# A nanobody against a helical surface of rings and charges

How does a binder grip a surface where aromatic rings lie among charged side chains? Rings favor being covered, while charges are costly to take out of water unless they find a partner. This is the problem posed by a helical site on the PTS system oligo-beta-mannoside-specific EIIA component from the Terrabacteria group.

Target: MGELERVAFQIIAAVGEARSCYVEAIHAAKEHDFGRAQELMDKGEQEFYRGHDAHTGLIQREAGGDPIAMNLMLAHAEDQLMSAETFRAVAVELIDMCKCLPEA

Starting nanobody: QVQLVESGGGLVRPGGSLRLSCAASGSSSIFNAMGWYRQAPGKQRELVARIFKNGNATYADSVKGRFTISRDNAKNAVYLQMNSLKPEDTAVYYCNAFEMGIGLEEYWGQGTQVTVSS

Predicted structure:
């Protein structure tokens, strides 16, 4: 596996874990366990930053004069990074909505 | 306008200690994460330590046990206590912060030089 594919896979794996945490956080909020929901959101952010850091490494390499040839795996890593960022924002809103709902 | 200003860099002998500070201005909210990166000559910038709003911290393997990151949420400040310094720690150290809004906003300081040399 080439270096760029390894980094792309690393991004995809880290942000996939972040999304998993965000989904679990929403599940906890639906059960009105907002303490656990916050812990899962925090964990998801830590996983997201790992993916962000790997992506920043590629940006730094390109800025240093070493162009990166785009391929489908890198394009996929980019879309997964943006997906996780957006999903986090949506999860925050959904958890806030759960706080406004009465417990059954 | 968010601005991050580092201080505390300098020249120190191997085995010595330094404490880096970073103060933020222009933000009315507490940052979601703050941290330190470093860049040695000819190398890419690397994460040294990151601390989250809840106090949890992560460290690069090369600094675990020697460096301690902390933050003061009231001042929107972050600190890096660097002990048992080695020549390999020589680098420009950059303060970094993340703010949660609609998207993730990332801020960088200008950097402070740390030189570990006999």
């Amino acid at each position: 596996m080439g270096e760029l594919e390894r980094v792309a896979f690393q991004i995809i794996a880290a942000v996939g874990e972040a999304r998993s945490c965000y989904v679990e956080a929403i599940h906890a909020a639906k059960e009105h366990d907002f303490g656990r929901a916050q812990e899962l959101m925090d964990k998801g952010e830590q996983e997201f930053y790992r993916g962000h850091d790997a992506h920043t490494g590629l940006i730094q390499r390109e800025a240093g004069g070493d162009p990166i040839a785009m391929n489908l795996m890198l394009a996929h890593a980019e879309d997964q990074l943006m997906s996780a960022e957006t999903f986090r924002a949506v999860a925050v809103e959904l958890i806030d909505m759960c706080k406004c709902l009465p417990e059954a | 306008q968010v601005q991050l200003v580092e201080s505390g860099g300098g020249l120190v002998r191997p085995g010595g200690s330094l404490r880096l500070s970073c103060a933020a201005s222009g933000s009315s909210s507490i940052f979601n994460a703050m941290g330190w990166y470093r860049q040695a000559p000819g190398k890419q910038r690397e994460l040294v330590a990151r601390i989250f709003k809840n106090g949890n911290a992560t460290y690069a393997d090369s600094v675990k046990g020697r460096f301690t990151i902390s933050r003061d949420n009231a001042k929107n400040a972050v600190y890096l206590q660097m002990n048992s310094l080695k020549p390999e720690d020589t680098a420009v150290y950059y303060c970094n912060a993340f703010e949660m809004g609609i998207g993730l906003e990332e801020y960088w300081g200008q950097g402070t030089q740390v030189t570990v040399s006999s």

All structures and outcomes here are computed, not measured, with each effect judged by comparing predicted interfaces. Numbering is sequential along each chain and follows no antibody scheme. Each trial modifies the best design so far and is compared with it, and only helpful substitutions are carried forward.

## CDR2 and CDR3 around the target's Y49

The binder's R50, in CDR2, lies against target Y49 and forms a salt bridge with target D53. What does R50F do? It is predicted to be very harmful, and the nanobody can no longer be placed with confidence. Phenylalanine could in principle cover a tyrosine, but it cannot pair with an aspartate, so the missing charge is a likely cause.

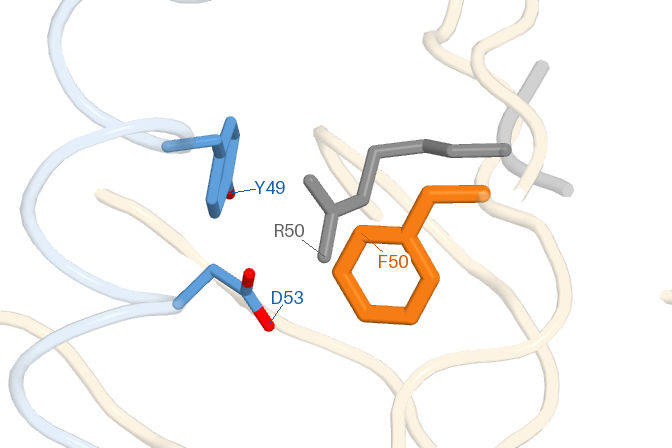
R50F beside target Y49 and D53, with the old side chain gray, the new one orange and target residues blue. The close-ups each come from a single predicted structure, whose polar contacts are dashed; the description keeps to bonds found in a majority of the models.

In CDR3, the binder's M100 rests on target R88. How does M100W fare? The substitution is predicted to be very helpful and is kept. W100 touches target F48, E85 and R88 and hydrogen-bonds to target Y49, while binder E106 settles against target H52. The indole probably suits this mixed patch because it combines a broad nonpolar face with a hydrogen-bond donor.

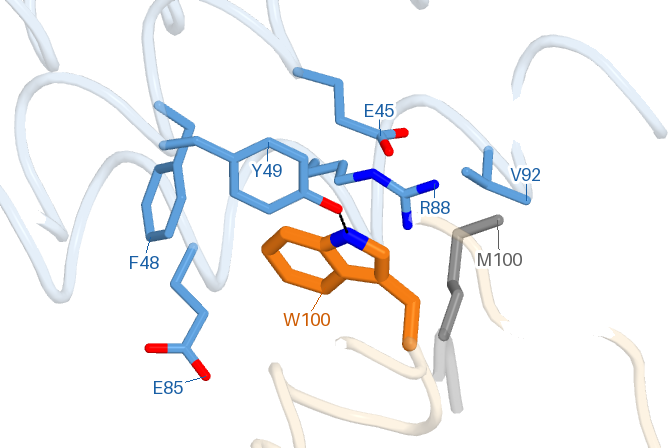
M100W among target E45, F48, Y49, E85 and R88.

With W100 in place, what happens when R50L puts leucine where arginine meets target Y49 and D53? The predicted effect is harmful. L50 still touches the tyrosine, but the salt bridge is gone and binder E106 loses its packing against target H52. Two nonpolar replacements now suggest that covering the ring is only part of this arginine's job.

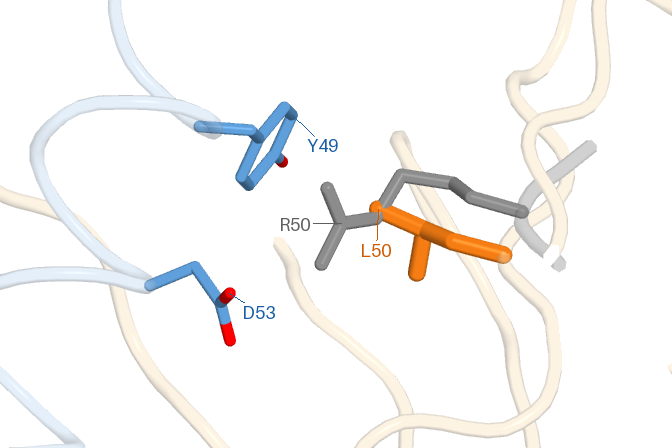
R50L beside target Y49 and D53.

## CDR3 beside the target's H52

The binder's L104 now lies against target F48, Y49 and H52, and its backbone hydrogen-bonds to target E85. What follows from L104D? This is predicted to be very harmful, leaving no reliable model of the complex. Aspartate would bring a charge among three rings and near a glutamate, probably paying to shed water for little return.

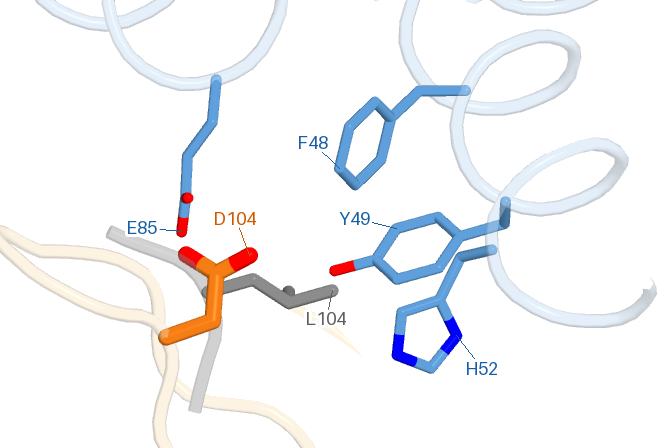
L104D with target F48, Y49, H52 and E85.

The binder's E106 touches target H52 and hydrogen-bonds to it. What about E106D, the same charge on a shorter arm? It is predicted to be strongly harmful, although both contacts survive. Elsewhere, binder W100 loses its hydrogen bond to target Y49, binder L104 leaves that ring, and binder F52 leaves target Q46, while new contacts form with target E45 and E85. The shorter side chain may keep its partner only by pulling the interface out of position.

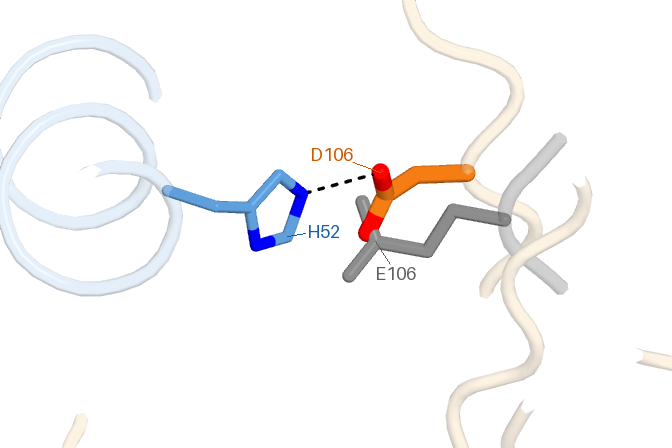
E106D beside target H52.

## The loop edges and the aromatic patch

Neither T58 in the binder's CDR2 nor G101 in its CDR3 touches the target consistently. Does T58E/G101K matter? The pair is predicted to be helpful, and both substitutions stay. Neither new residue makes a steady contact, though the binder's framework residue Y37 adds packing to its hydrogen bond with target D53. The contacts do not readily explain the gain, and neither substitution can be credited alone.

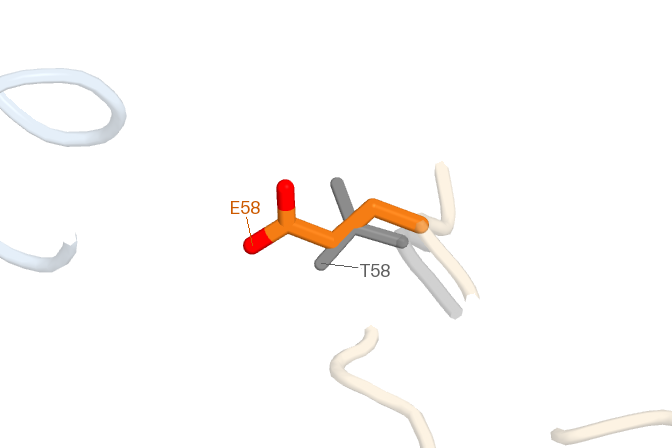
T58E, with no target residue near enough to be drawn.

The binder's F98 covers target Y49 and H52, while its W100 now spans target E45, F48, Y49, E85 and R88. What comes of F98S/W100T? The change is predicted to be very harmful. S98 touches and hydrogen-bonds to target Y49 but misses the histidine, and T100 reaches only target R88. New hydrogen bonds to target D42 and E45 apparently cannot make up for the surface that two rings covered.

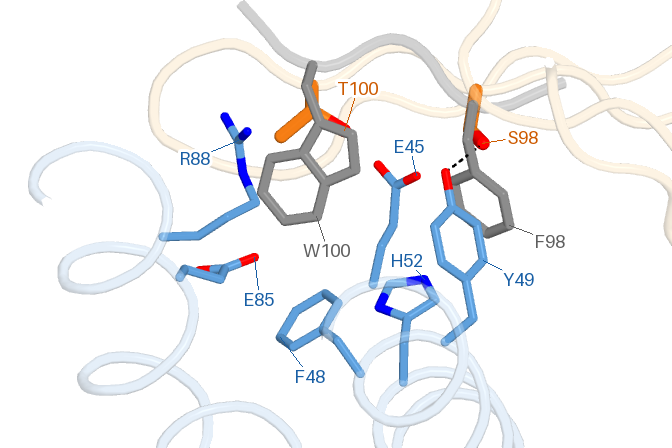
F98S/W100T with target E45, F48, Y49, H52, E85 and R88.

The binder's F98 and E106 share target H52, one through its ring and the other with a hydrogen bond. How does F98E/E106N turn out? It too is predicted to be very harmful. E98 hydrogen-bonds to target Y49 and H52, but N106 only grazes the histidine. Binder A33 also loses target Y49, and binder Y37 loses target D53. The added hydrogen bonds seem a poor trade for the original fit, though the blame cannot be divided.

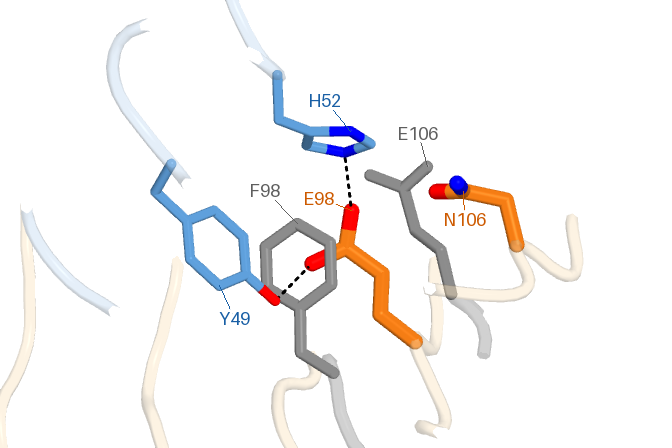
F98E/E106N beside target Y49 and H52.

In CDR3, the binder's I102 just brushes target A89, and its G103 brushes target E85. What does I102Y/G103T bring? It is predicted to be harmless but no real gain, so it is not kept. T103 rests against target E85, Y102 stays at the margin, and binder N54 hydrogen-bonds to target D42. This stretch of the loop may be exposed enough to tolerate extra bulk.

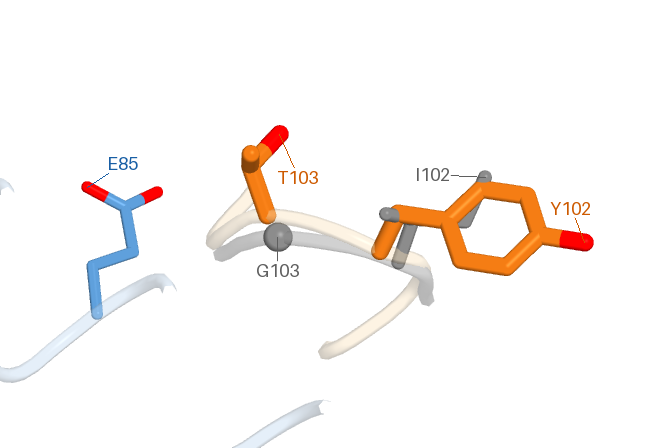
I102Y/G103T near target E85.

What if F98W enlarges the binder's ring over target Y49 and H52? The prediction is that this is very harmful. W98 still touches both residues, but binder E106 loses its hydrogen bond and packing with the histidine. The indole probably crowds out its neighbor, a reminder to look beyond the substituted residue.

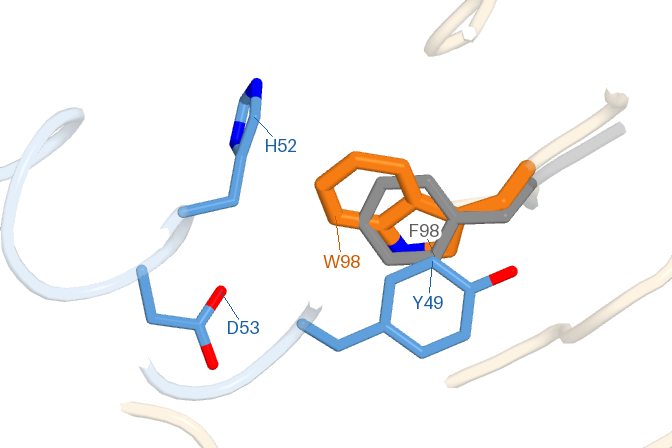
F98W with target Y49, H52 and D53.

## The rim at the target's D42 and the patch around its F48

The binder's N54, in CDR2, makes only glancing contact with target D42 in the best design so far. What is the effect of N54H? It is predicted to be harmful. Yet H54 hydrogen-bonds to target D42 and leans on target Q38, with no contact lost elsewhere, so the contacts do not account for this result.

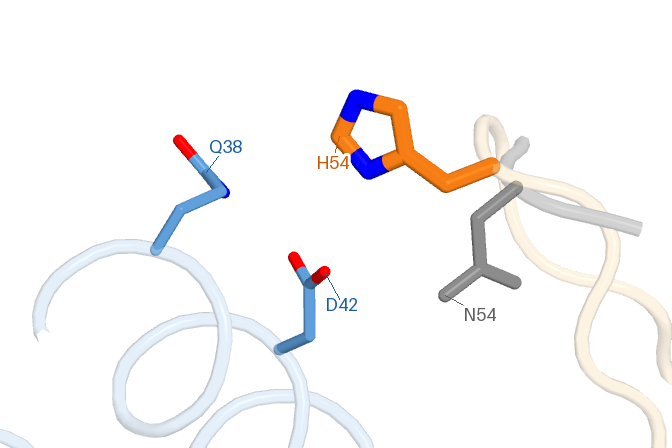
N54H beside target Q38 and D42.

The binder's F52 sits on target Q46 and Y49, and its W100 hydrogen-bonds to that tyrosine from the patch around target F48. Where does F52V/W100F lead? The pair is predicted to be harmful. V52 scarcely reaches its partners, F100 gives up the hydrogen bond and target E85, and binder L104 loses target Y49. Thinner coverage of the tyrosine is a plausible cause, and either substitution could contribute.

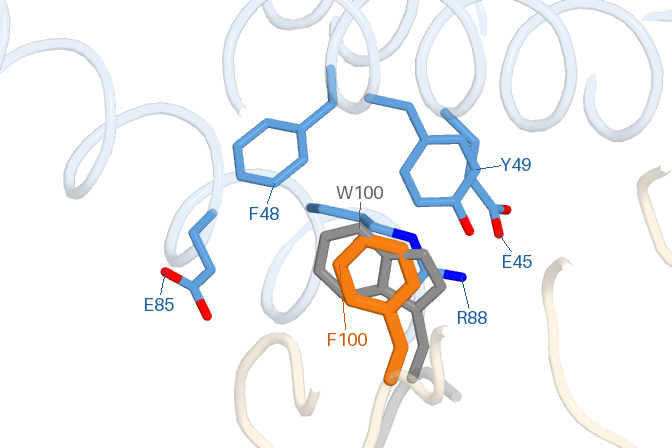
W100F among target E45, F48, Y49, E85 and R88.

In CDR1, the binder's I30 has no steady target contact, unlike W100 with its broad patch. How does I30V/W100M compare? It is predicted to be very harmful. V30 remains uninvolved, while M100 touches target E45, F48 and R88 and makes a backbone hydrogen bond with that arginine. Binder positions 100 and 104 both lose target Y49, despite new hydrogen bonds elsewhere. The missing indole is the likelier cause, but this trial does not isolate it.

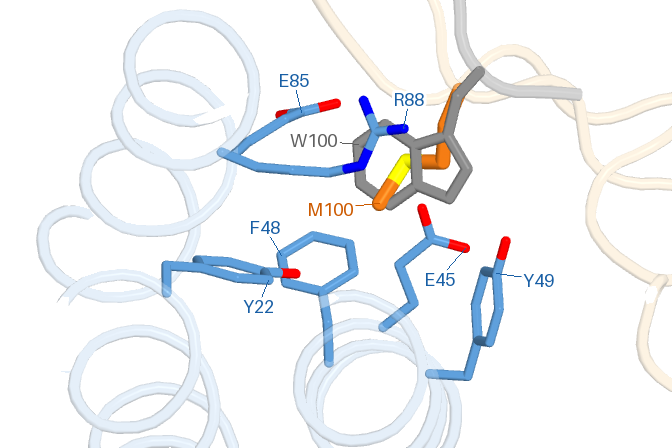
W100M with target Y22, E45, F48, Y49, E85 and R88.

Return to binder F52, on target Q46 and Y49, and binder N54, just within reach of target D42. What does F52N/N54H do? Together they are predicted to be helpful, and both are carried forward. H54 again meets target Q38 and D42, while N52 only skims that aspartate. Binder E58 now touches and hydrogen-bonds to target Q46, though binder E106 comes near the like charge of target D53. Since N54H alone is harmful in the same predicted setting, F52N makes the difference alongside it, perhaps by clearing the way for E58. Its effect without H54 is unknown.

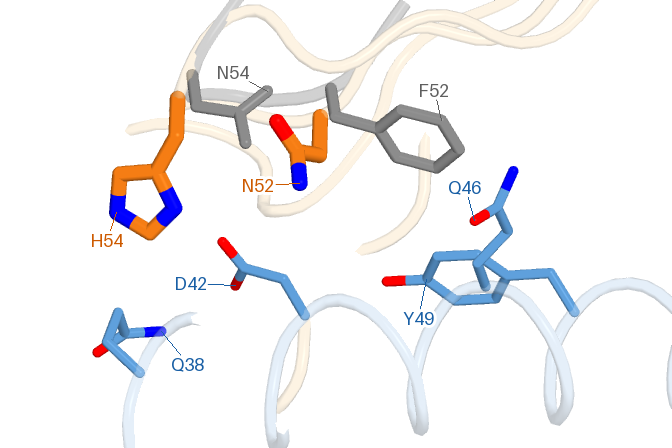
F52N/N54H with target Q38, D42, Q46 and Y49.

## CDR1 and the center of the interface

The binder's N32 lightly touches target E45, Y49 and R88. What does N32R change? It is predicted to be harmless, leaving the design about level, and is not adopted. R32 forms salt bridges with target D42 and E45 but also approaches the positive target R88. Repulsion and the cost of shedding water may cancel the attraction.

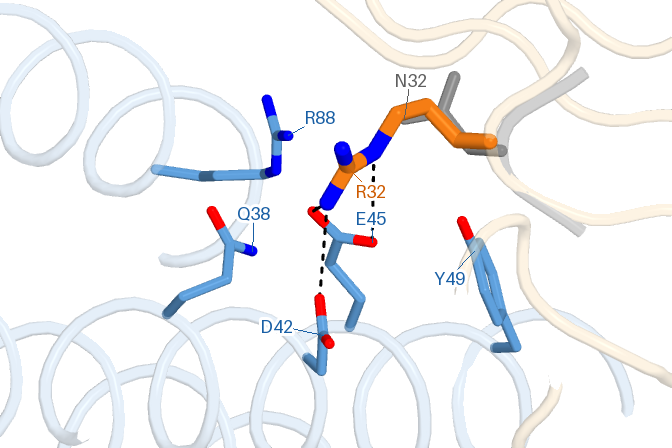
N32R among target Q38, D42, E45, Y49 and R88.

The binder's R50 and F98 both touch target Y49, and they also reach target D53 and H52, respectively. What happens with R50L/F98A? The combination is predicted to be very harmful, with no trustworthy placement of the binder. Removing a salt bridge and a ring together probably leaves too little to hold the center.

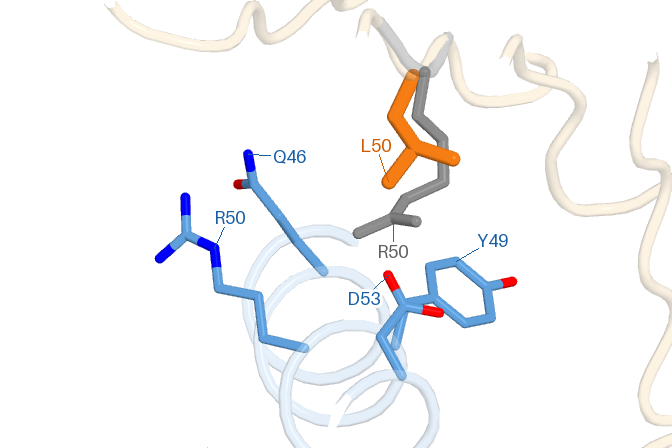
R50L, with the variant laid onto the earlier design's pose, beside target Q46, Y49, R50 and D53.

The binder's W100 still spans target E45, F48, Y49, E85 and R88. What does W100M do on its own? It is predicted to be harmful. M100 retains target F48, Y49 and R88 but loses both glutamates and the hydrogen bond, and binder L104 slips off the tyrosine. This supports the inference that the indole's breadth and donor group suit the patch.

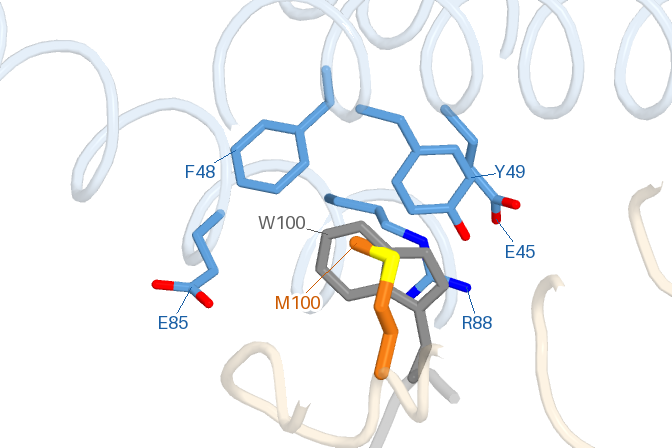
W100M among target E45, F48, Y49, E85 and R88.

## The whole interface

The best design overall carries F52N/N54H/T58E/M100W/G101K. It is predicted to be far better than the starting nanobody, and its interface is modelled with confidence.

Final sequence: QVQLVESGGGLVRPGGSLRLSCAASGSSSIFNAMGWYRQAPGKQRELVARINKHGNAEYADSVKGRFTISRDNAKNAVYLQMNSLKPEDTAVYYCNAFEWKIGLEEYWGQGTQVTVSS

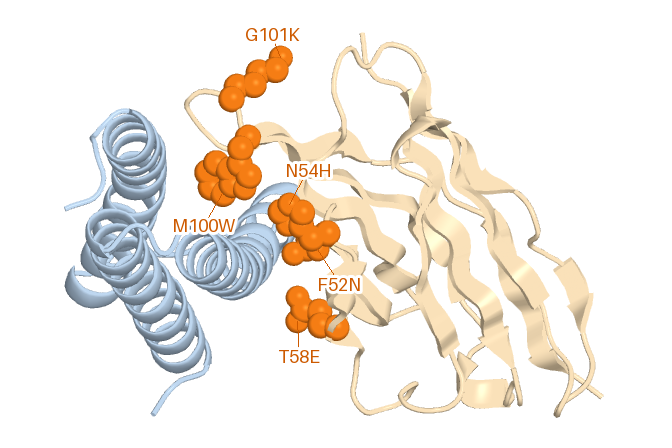
The final complex, with the target pale blue, the binder pale orange and side chains that differ from the start as orange spheres.

What, then, does this target want? The predictions favor a close-fitting cover over its F48, Y49 and H52. On the binder, that means tryptophan at 100 for breadth and a hydrogen bond, phenylalanine at 98, and nonpolar leucine at 104. Beside these, they favor polar partners with enough reach: arginine at 50 for target D53 and glutamate at 106 for target H52. Binder A33 and Y37 also contact this center, though neither is varied.

At the rim, the predictions favor binder N52 and H54 as a pair, with H54 meeting target Q38 and D42. Binder E58, which arrives with K101, ends up engaging target Q46 and forming a salt bridge with the target's own R50.

On the binder, the predictions argue against a nonpolar residue at 50, an acid at 104, a shorter acid at 106, a larger ring at 98 and a smaller side chain at 100. They also give no automatic reward for an added hydrogen bond or salt bridge, particularly when it comes at the expense of packing on the target's rings.